# A nanobody against ribosomal protein bS6

A tyrosine, flanked by a glutamine and a histidine, sits on the last strand of bS6, a small ribosomal subunit protein from Verrucomicrobiota and the target of this run. No binder described here was made or tested; all structures and effects on binding were computed.

Target sequence, possibly a single domain: MKHYESTFILDIQGKEDGVDAAIADIKSTIEALGGKVSGTQRMDRRKFERQAGKLDHGYYLGVSFQLAPTKLGELKAKFQFDERVYRQYHLAKESKPAPTAA

Starting nanobody: QVQLVESGGGSVQAGGSLRLSCAASGTTLSDYAMGWFRQAPGKEREGVAALISGIGLPYYADSVKGRFTVSLDNAKNTVYLQMNSLKPEDTALYYCAAGRMEVGEVFDPSEYDYWGQGTQVTVSA

Co-folded model of the target and the binder:
Amino acid sequence: MKHYESTFILDIQGKEDGVDAAIADIKSTIEALGGKVSGTQRMDRRKFERQAGKLDHGYYLGVSFQLAPTKLGELKAKFQFDERVYRQYHLAKESKPAPTAA
Amino acid sequence: QVQLVESGGGSVQAGGSLRLSCAASGTTLSDYAMGWFRQAPGKEREGVAALISGIGLPYYADSVKGRFTVSLDNAKNTVYLQMNSLKPEDTALYYCAAGRMEVGEVFDPSEYDYWGQGTQVTVSA
């Protein structure tokens, strides 16, 4: 089990109700993969640094959870074709030392 | 192909400021995660700041949070690291790196495909 803080960027076109449904689906998916959600954070709409087609804003949603690293691919795949999810990032902030060359 | 060139390093006294630049050629930086790493002599390389450039999502190491700011200038295809309130322990060789990252650790050097040669920052007490 490893701790992740993922960011989902949602295309909800002003329909805030869709955020609650997306949160529920994300939690259910993580739990179905054997993970545990420890928190969610709504970061509201933010402008993209670069437009993506017609979309220049997205609703940023942070999710804190534990999951086996081998299950992250399945989590990503679940939402890859979800029209509500413009992008998803499953990232940890822990740094690892690079091997020192002799 | 993809080349990253850091600049803006130098010597300053503690409490001073520097701005590092990382200019890219051969690609568009807004398609990448950009990372700033540093390594002092005899120390492990460590992540300092990262930016998921296309969406403006920054990450900072706890040791620099509130003092350093990462940003992107799309028109110049350049990422910056603004370093304020510098301390002697910030002395290191600073590297710019770029990688395509959707899953992984933002401060793991193995997640980054392209690296610059580094620019030296020296902070005197």

Each step mutated the best design so far and was compared with it. Mutated residues are always the binder's, and the partners they touch are the target's. Numbering is sequential along each chain, with no antibody scheme applied.

## CDR1, CDR2 and the target's loop

The first step put threonine in place of Ser30 in CDR1. The serine had no dependable contacts, because the starting design could not be placed reliably on the target. Predicted binding stayed put. The variant's placement was equally uncertain, and the starting design was retained.

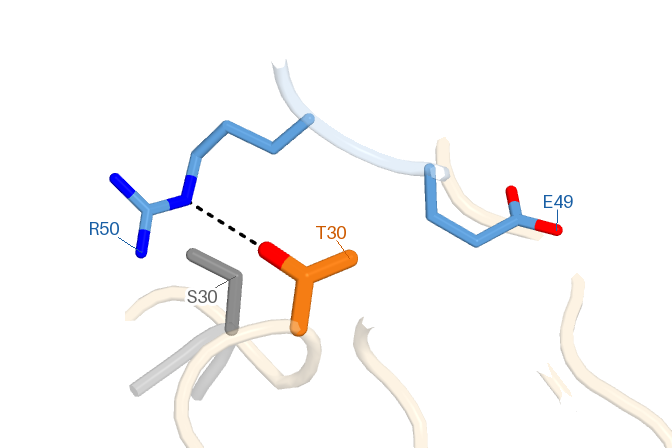
Threonine in place of Ser30 near Glu49 and Arg50, with the old side chain gray, the new one orange and target residues blue. Each close-up shows one of several predicted models, with close polar atoms joined by dashes; only those that persist from model to model count as bonds in the text.

Next came aspartate in place of Gly54 in CDR2, which likewise had no reliable partners. This variant showed a large gain in predicted affinity and became the best design so far. The nanobody now docked convincingly: Asp54 paired its backbone with Glu49 and Arg50, rested against Ala52 and formed a salt bridge with Arg87. The added charge probably helped anchor CDR2 beside this target loop.

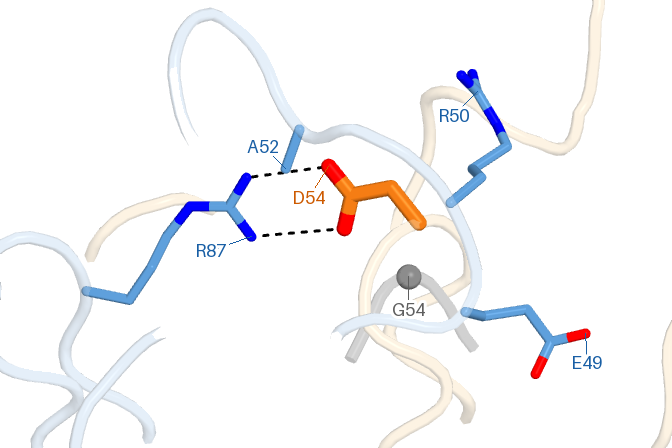
Aspartate in place of Gly54, with Glu49, Arg50, Ala52 and Arg87.

The third step combined asparagine in place of that Asp54, proline in place of Gly104 and aspartate in place of Val106. In CDR3, Gly104 had paired its backbone with Gln88 and His90, while Val106 bonded to the His90 backbone and touched Tyr89 and Leu91. According to the model, binding fell sharply, and the variant was dropped. No reliable placement remained. Removing the charge at 54, removing a backbone NH at 104 or charging a greasy contact at 106 could each have contributed.

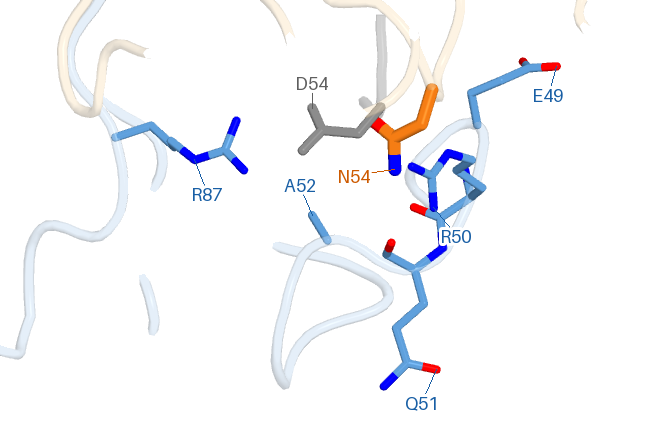
Asparagine in place of Asp54, overlaid on the earlier pose, with Glu49, Arg50, Ala52 and Arg87.

## Along the target's sheet

Leucine in place of Phe107 changed a CDR3 residue that leaned on Leu91. Computed binding was about the same, so phenylalanine stayed. Leucine reached Leu91 too, suggesting that this contact did not need a ring, although the binder's Ile55 lost its backbone bond to Glu49.

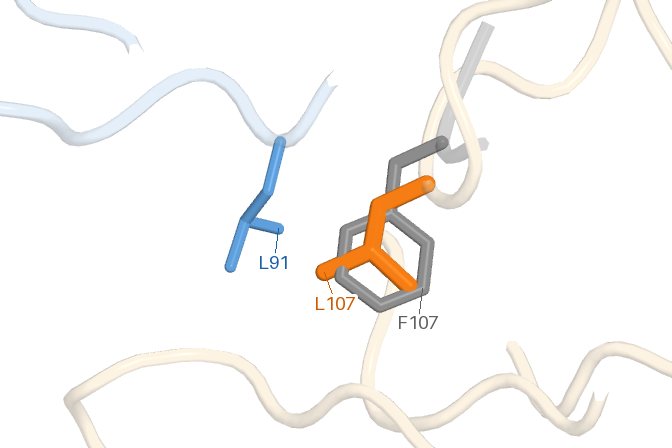
Leucine in place of Phe107, with Leu91.

The following step put proline in place of Ser30, leucine in place of Ile52 and tyrosine in place of Phe107. Ser30 had touched Arg50 and hydrogen-bonded to it through both backbone and side chain; Ile52 met Tyr89, and Phe107 met Leu91. The variant lost predicted affinity and was set aside. All three kept their partners, but proline could not replace the serine hydroxyl, and the binder's Ile55–Glu49 bond and Val106–Leu91 contact disappeared. No single mutation could be blamed.

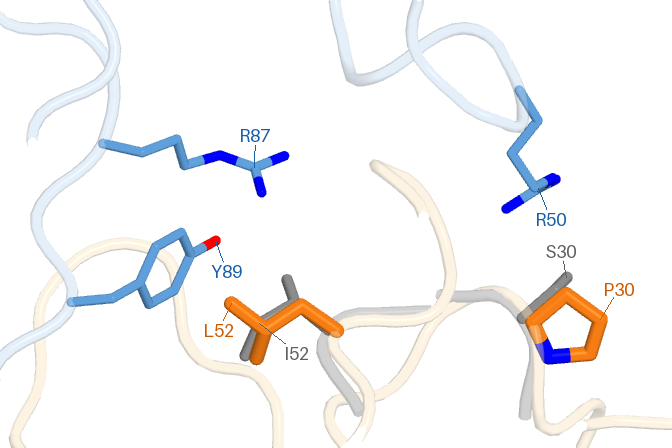
Proline in place of Ser30 and leucine in place of Ile52, with Arg50, Arg87 and Tyr89.

Then came isoleucine in place of Leu57, aspartate in place of Val106 and phenylalanine in place of Glu111. Leu57 had lain against Thr7 and Tyr60, Val106 against Tyr89 and Leu91, and Glu111 had formed a salt bridge with Lys76. The model indicated much weaker binding and no trustworthy placement, so none was kept. Aspartate at 106 was again a suspect, but so was the loss of the acid facing Lys76.

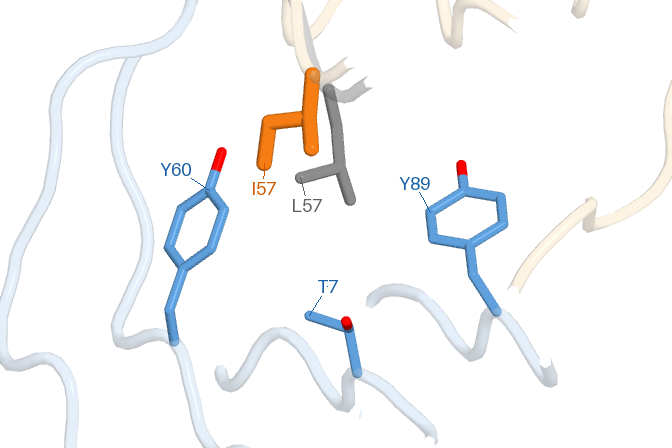
Isoleucine in place of Leu57, overlaid on the earlier pose, with Thr7, Tyr60 and Tyr89.

Another step put proline in place of Asp54, tyrosine in place of Leu57 and leucine in place of Val103. The first two had held Arg87 and the Thr7–Tyr60 patch, respectively; Val103 touched Lys76 and Gln88. Predicted binding dropped steeply, and the variant was discarded. The nanobody shifted, with Pro54 keeping the backbone pairing but lacking the salt bridge. Tyr57 traded Thr7 for Met43, Leu103 only grazed Gln88 and Tyr89, and the binder's Glu102 lost its backbone bond to Gln88. The damage was too widespread to assign.

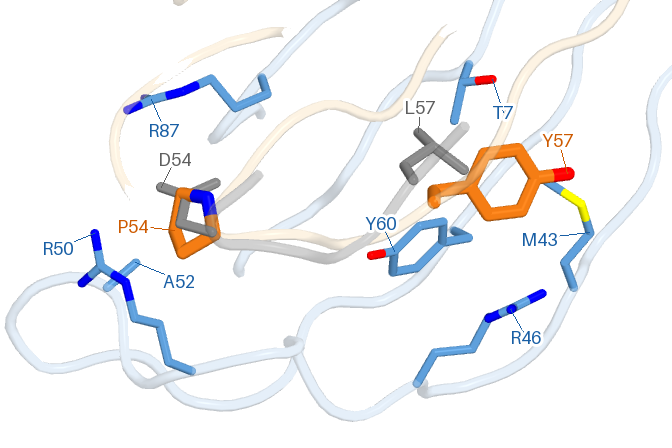
Proline in place of Asp54 and tyrosine in place of Leu57, with Thr7, Met43, Arg50, Tyr60 and Arg87.

Tyrosine in place of Ile55 was tried alone. The isoleucine had sat against Phe48 and Tyr89, its backbone bonded to Glu49. This variant suffered a large loss in computed affinity and went no further. Tyr55 reached Phe48, Tyr60, Tyr86 and Arg87, but the nanobody moved, separating its Tyr59 from Tyr89 and its Val106 from Leu91. The ring was probably too bulky for the original fit.

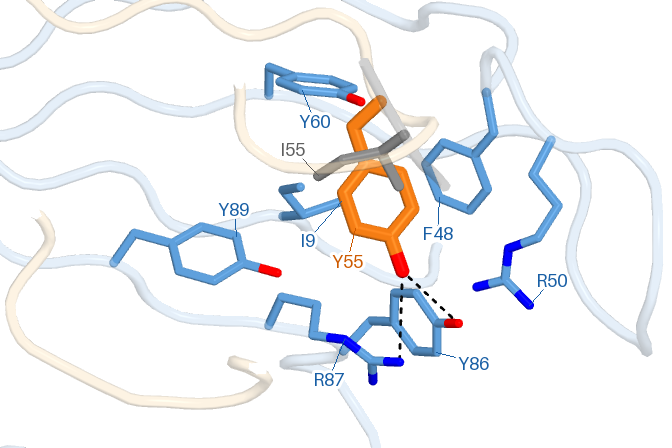
Tyrosine in place of Ile55, with Phe48, Tyr60, Tyr86, Arg87 and Tyr89.

The next step combined leucine in place of Ile52, phenylalanine in place of Leu57 and isoleucine in place of Val103. Their partners had been Tyr89, then Thr7 and Tyr60, then Lys76 and Gln88. By the model's account, binding was greatly diminished, and the set was rejected. Leu52 still met Tyr89, but Phe57 exchanged Thr7 for Met43, and Ile103 left its old partners for Tyr89. The binder's Ile55 and Met101 both lost that tyrosine, suggesting that these modest changes together upset a close fit.

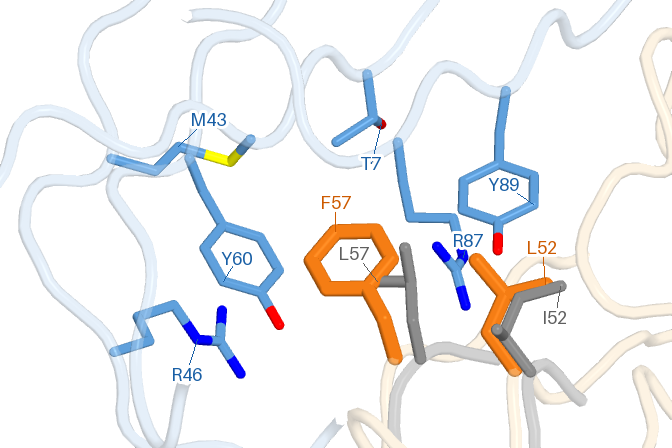
Phenylalanine in place of Leu57 and leucine in place of Ile52, with Thr7, Met43, Tyr60 and Tyr89.

Tryptophan in place of Glu105 enlarged a CDR3 residue that touched Leu72 and His90. Predicted binding went far down, so glutamate remained. Tryptophan kept both partners and added Tyr4, Leu91 and Ala92, while the binder's Ile55 lost its bond to Glu49. The contacts did not explain so large a loss.

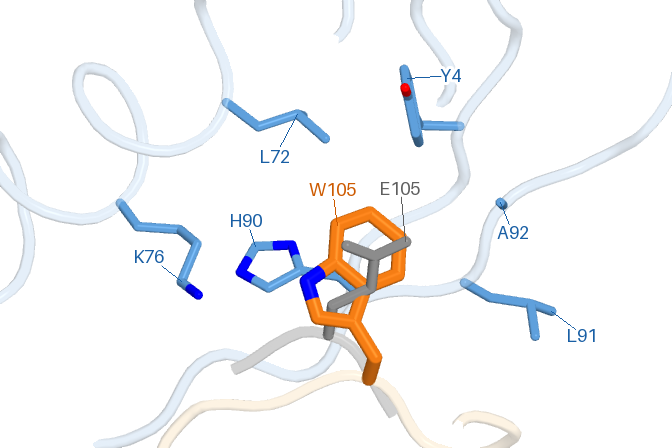
Tryptophan in place of Glu105, with Tyr4, Leu72, His90, Leu91 and Ala92.

Glutamate in place of Ile55 returned to the position between Phe48 and Tyr89. The variant lost much of its predicted affinity and was dropped. Glu55 kept Phe48 but left Tyr89 and lay close to the target's Glu49. Repulsion between the acids probably disturbed the loop contacts, since the binder's Asp54 lost its bond to Glu49 and its Ser30 side chain left Arg50.

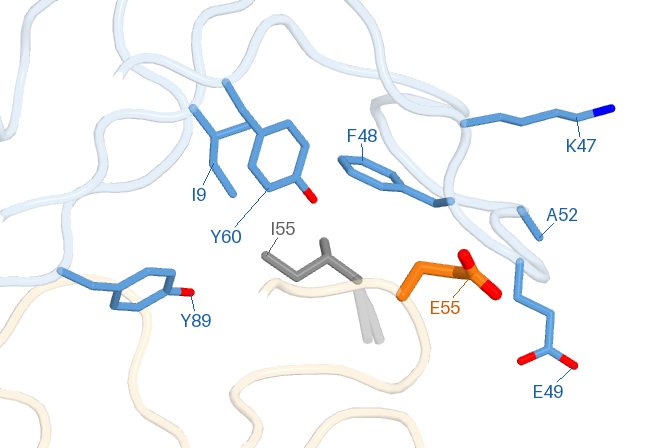
Glutamate in place of Ile55, with Phe48, Glu49 and Tyr89.

## CDR3 between strand and helix

Histidine in place of Val106 altered the residue that touched Tyr89 and Leu91 and paired with the His90 backbone. The model pointed to much poorer binding, and valine stayed. His106 retained Tyr89 and the backbone bond but lost Leu91, while the binder's Gly104 came unpaired from Gln88. A larger, more polar side chain seemed to fit badly against this strand.

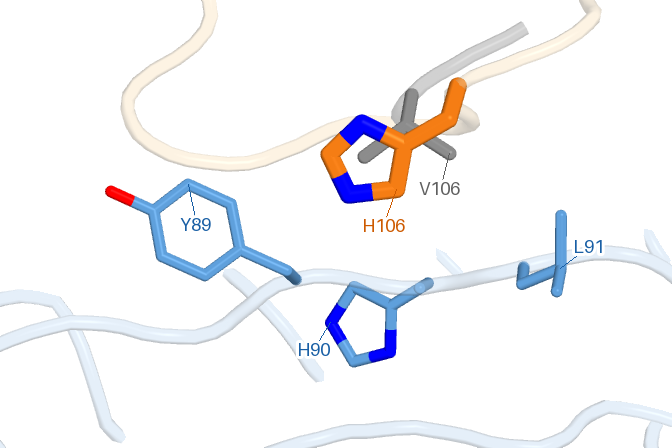
Histidine in place of Val106, with Tyr89, His90 and Leu91.

Aspartate in place of Gly104 added a side chain where the backbone paired with Gln88 and His90. Computed binding went down, and the mutation was not kept. Asp104 and the binder's Glu105 both formed salt bridges with Lys76, but the bond to Gln88 was lost. The new charge pairs apparently could not repay the disturbed backbone pairing.

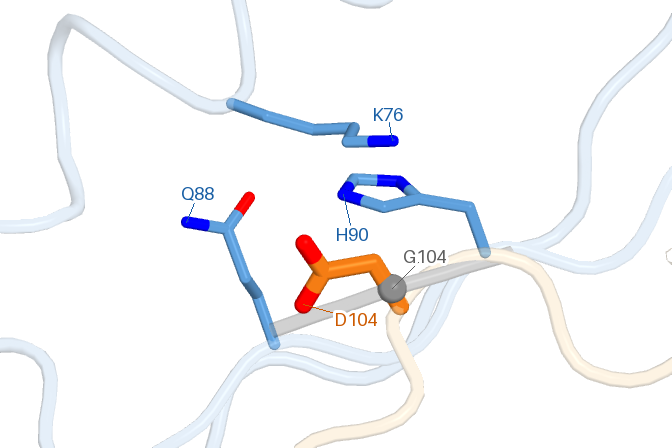
Aspartate in place of Gly104, with Lys76, Gln88 and His90.

Histidine in place of Val103 changed the neighboring residue, which touched Lys76 and Gln88. This variant gained predicted affinity and became the best design so far. His103 lay against Gln80, Val85, Arg87 and Gln88 and hydrogen-bonded to Gln88. A polar ring probably suited this partly polar space between helix and strand, even though the binder's Val106 lost Leu91 and its Asp62 approached the like-charged Glu94.

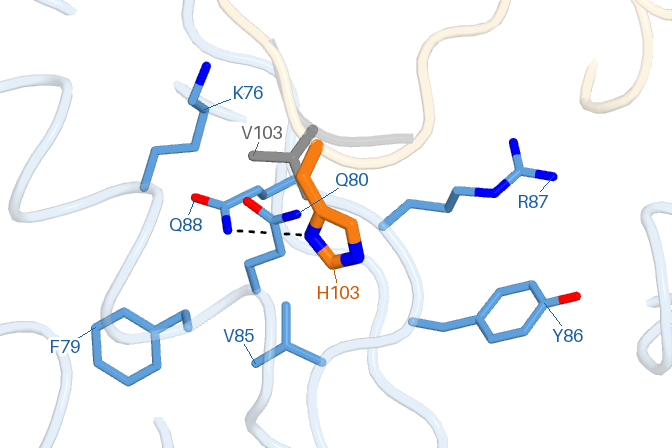
Histidine in place of Val103, with Lys76, Gln80, Val85, Arg87 and Gln88.

Asparagine in place of Glu102 neutralized a residue that rested on Arg87 and paired with the Gln88 backbone. The model suggested essentially no effect on binding, and glutamate was retained. Asn102 preserved both interactions and added a hydrogen bond to Arg87, so a negative charge seemed dispensable here.

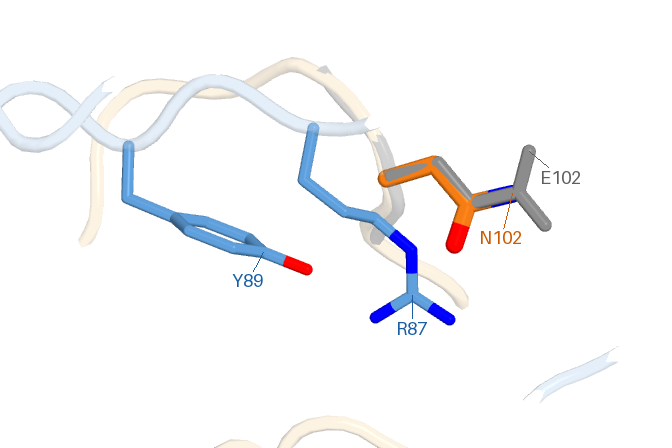
Asparagine in place of Glu102, with Arg87 and Tyr89.

## Around Arg87 and Tyr89

The next step put histidine in place of Asp54, arginine in place of Tyr59 and arginine in place of Glu102. Both acids had contacted Arg87, while Tyr59 hydrogen-bonded to Thr7 and touched Tyr89 and Leu91. Predicted binding fell a long way, and the variant was abandoned. His54 kept its backbone pairing and bonded to Tyr86, but Arg59 held only Leu91, and Arg102 brought positive charge beside Arg87. The binder's Asp31 switched its salt bridge from Arg50 to Arg87. Unfavorable charge and lost packing may both have mattered.

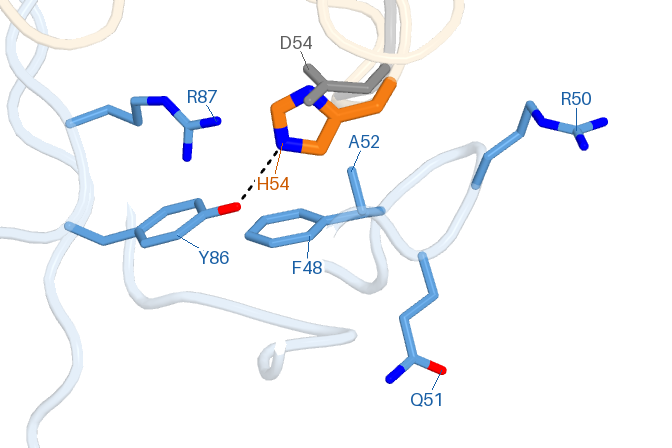
Histidine in place of Asp54, with Phe48, Arg50, Ala52, Tyr86 and Arg87.

Glutamate in place of Gly104 revisited the backbone partner of Gln88 and His90. The variant showed a large loss in modelled affinity, so glycine stayed. Glu104 touched Gln88 and Tyr89 but, like aspartate, kept only the His90 backbone bond. The binder's Met101 also lost its hydrogen bond to Tyr89. There was probably too little room for a side chain.

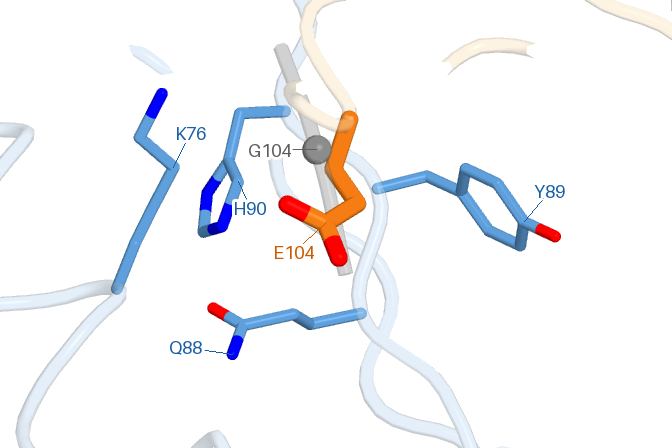
Glutamate in place of Gly104, with Lys76, Gln88, Tyr89 and His90.

Then came glycine in place of Ser30, leucine in place of Ile55 and phenylalanine in place of Tyr59. Ser30 had contacted Arg50; Ile55 met Phe48, Tyr89 and the Glu49 backbone; Tyr59 met Thr7, Tyr89 and Leu91. The model predicted stronger binding, making this the best design so far. Gly30 kept the backbone bond to Arg50, Leu55 added Ile9 and Arg87 while giving up Glu49, and Phe59 lost only the Thr7 bond. The binder's Leu57 and Val106 regained Tyr60 and Leu91, respectively. Better hydrophobic packing was a plausible cause, though no mutation was isolated.

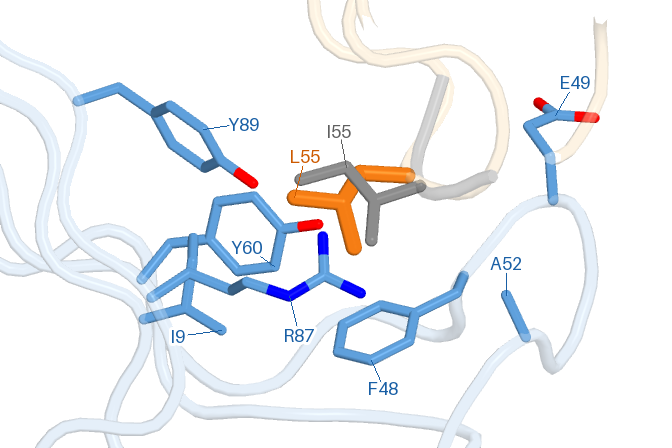
Leucine in place of Ile55, with Ile9, Phe48, Arg87 and Tyr89.

Lysine in place of Leu57 charged the residue lying on Thr7 and Tyr60. Predicted binding went down, and leucine was kept. Lys57 merely brushed Thr7, the binder's Leu55 left Arg87, and its Phe59 and Val106 left Leu91. Leucine's compact, nonpolar shape probably supported the surrounding contacts.

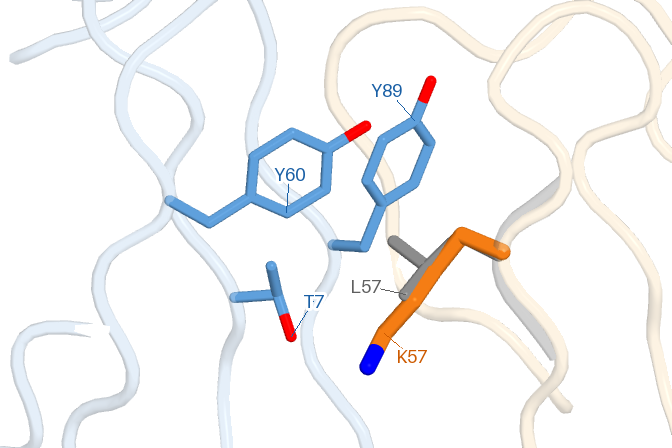
Lysine in place of Leu57, with Thr7, Tyr60 and Tyr89.

## What the target asks of a binder

The best design overall carried Gly30, Asp54, Leu55, Phe59 and His103. It had a confidently modelled interface and was predicted to bind far better than the start.

Final nanobody: QVQLVESGGGSVQAGGSLRLSCAASGTTLGDYAMGWFRQAPGKEREGVAALISDLGLPFYADSVKGRFTVSLDNAKNTVYLQMNSLKPEDTALYYCAAGRMEHGEVFDPSEYDYWGQGTQVTVSA

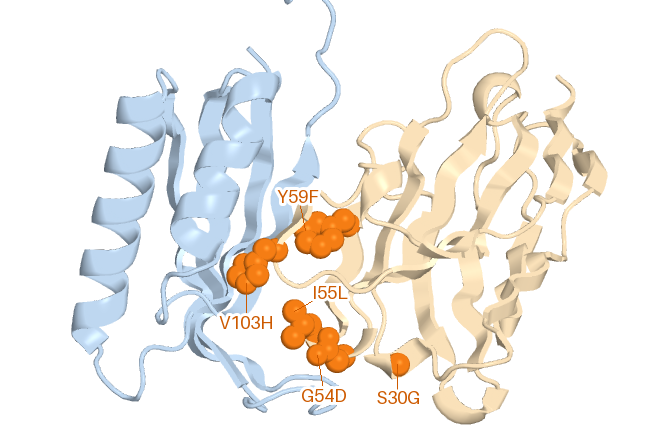
The final complex, with the target pale blue, the binder pale orange and side chains that differ from the start as orange spheres.

The predictions favor a CDR3 that pairs with the target's strand at Gln88 and His90 through binder positions 102, 104 and 106. That means glycine at 104, a small hydrophobic residue such as valine at 106, and histidine at 103 reaching toward the helix. Around the target's Tyr89 and Leu91, they favor nonpolar contacts from the binder's Ile52, Leu55, Phe59, Met101 and Phe107, with Leu57 covering Thr7 and Tyr60. Position 107 also accepted leucine, and 102 accepted asparagine.

Acids belong opposite the target's basic residues. The binder's Asp54, facing Arg87, had the clearest support; its Asp31, Asp62 and Glu111 paired with Arg50, Lys93 and Lys76 but were never tested individually.

The predictions argue against tyrosine or glutamate at 55, lysine at 57, acids at 104, tryptophan at 105 and histidine at 106. Extra contacts were generally poor compensation for disturbing the backbone pairing or the close fit around Tyr89.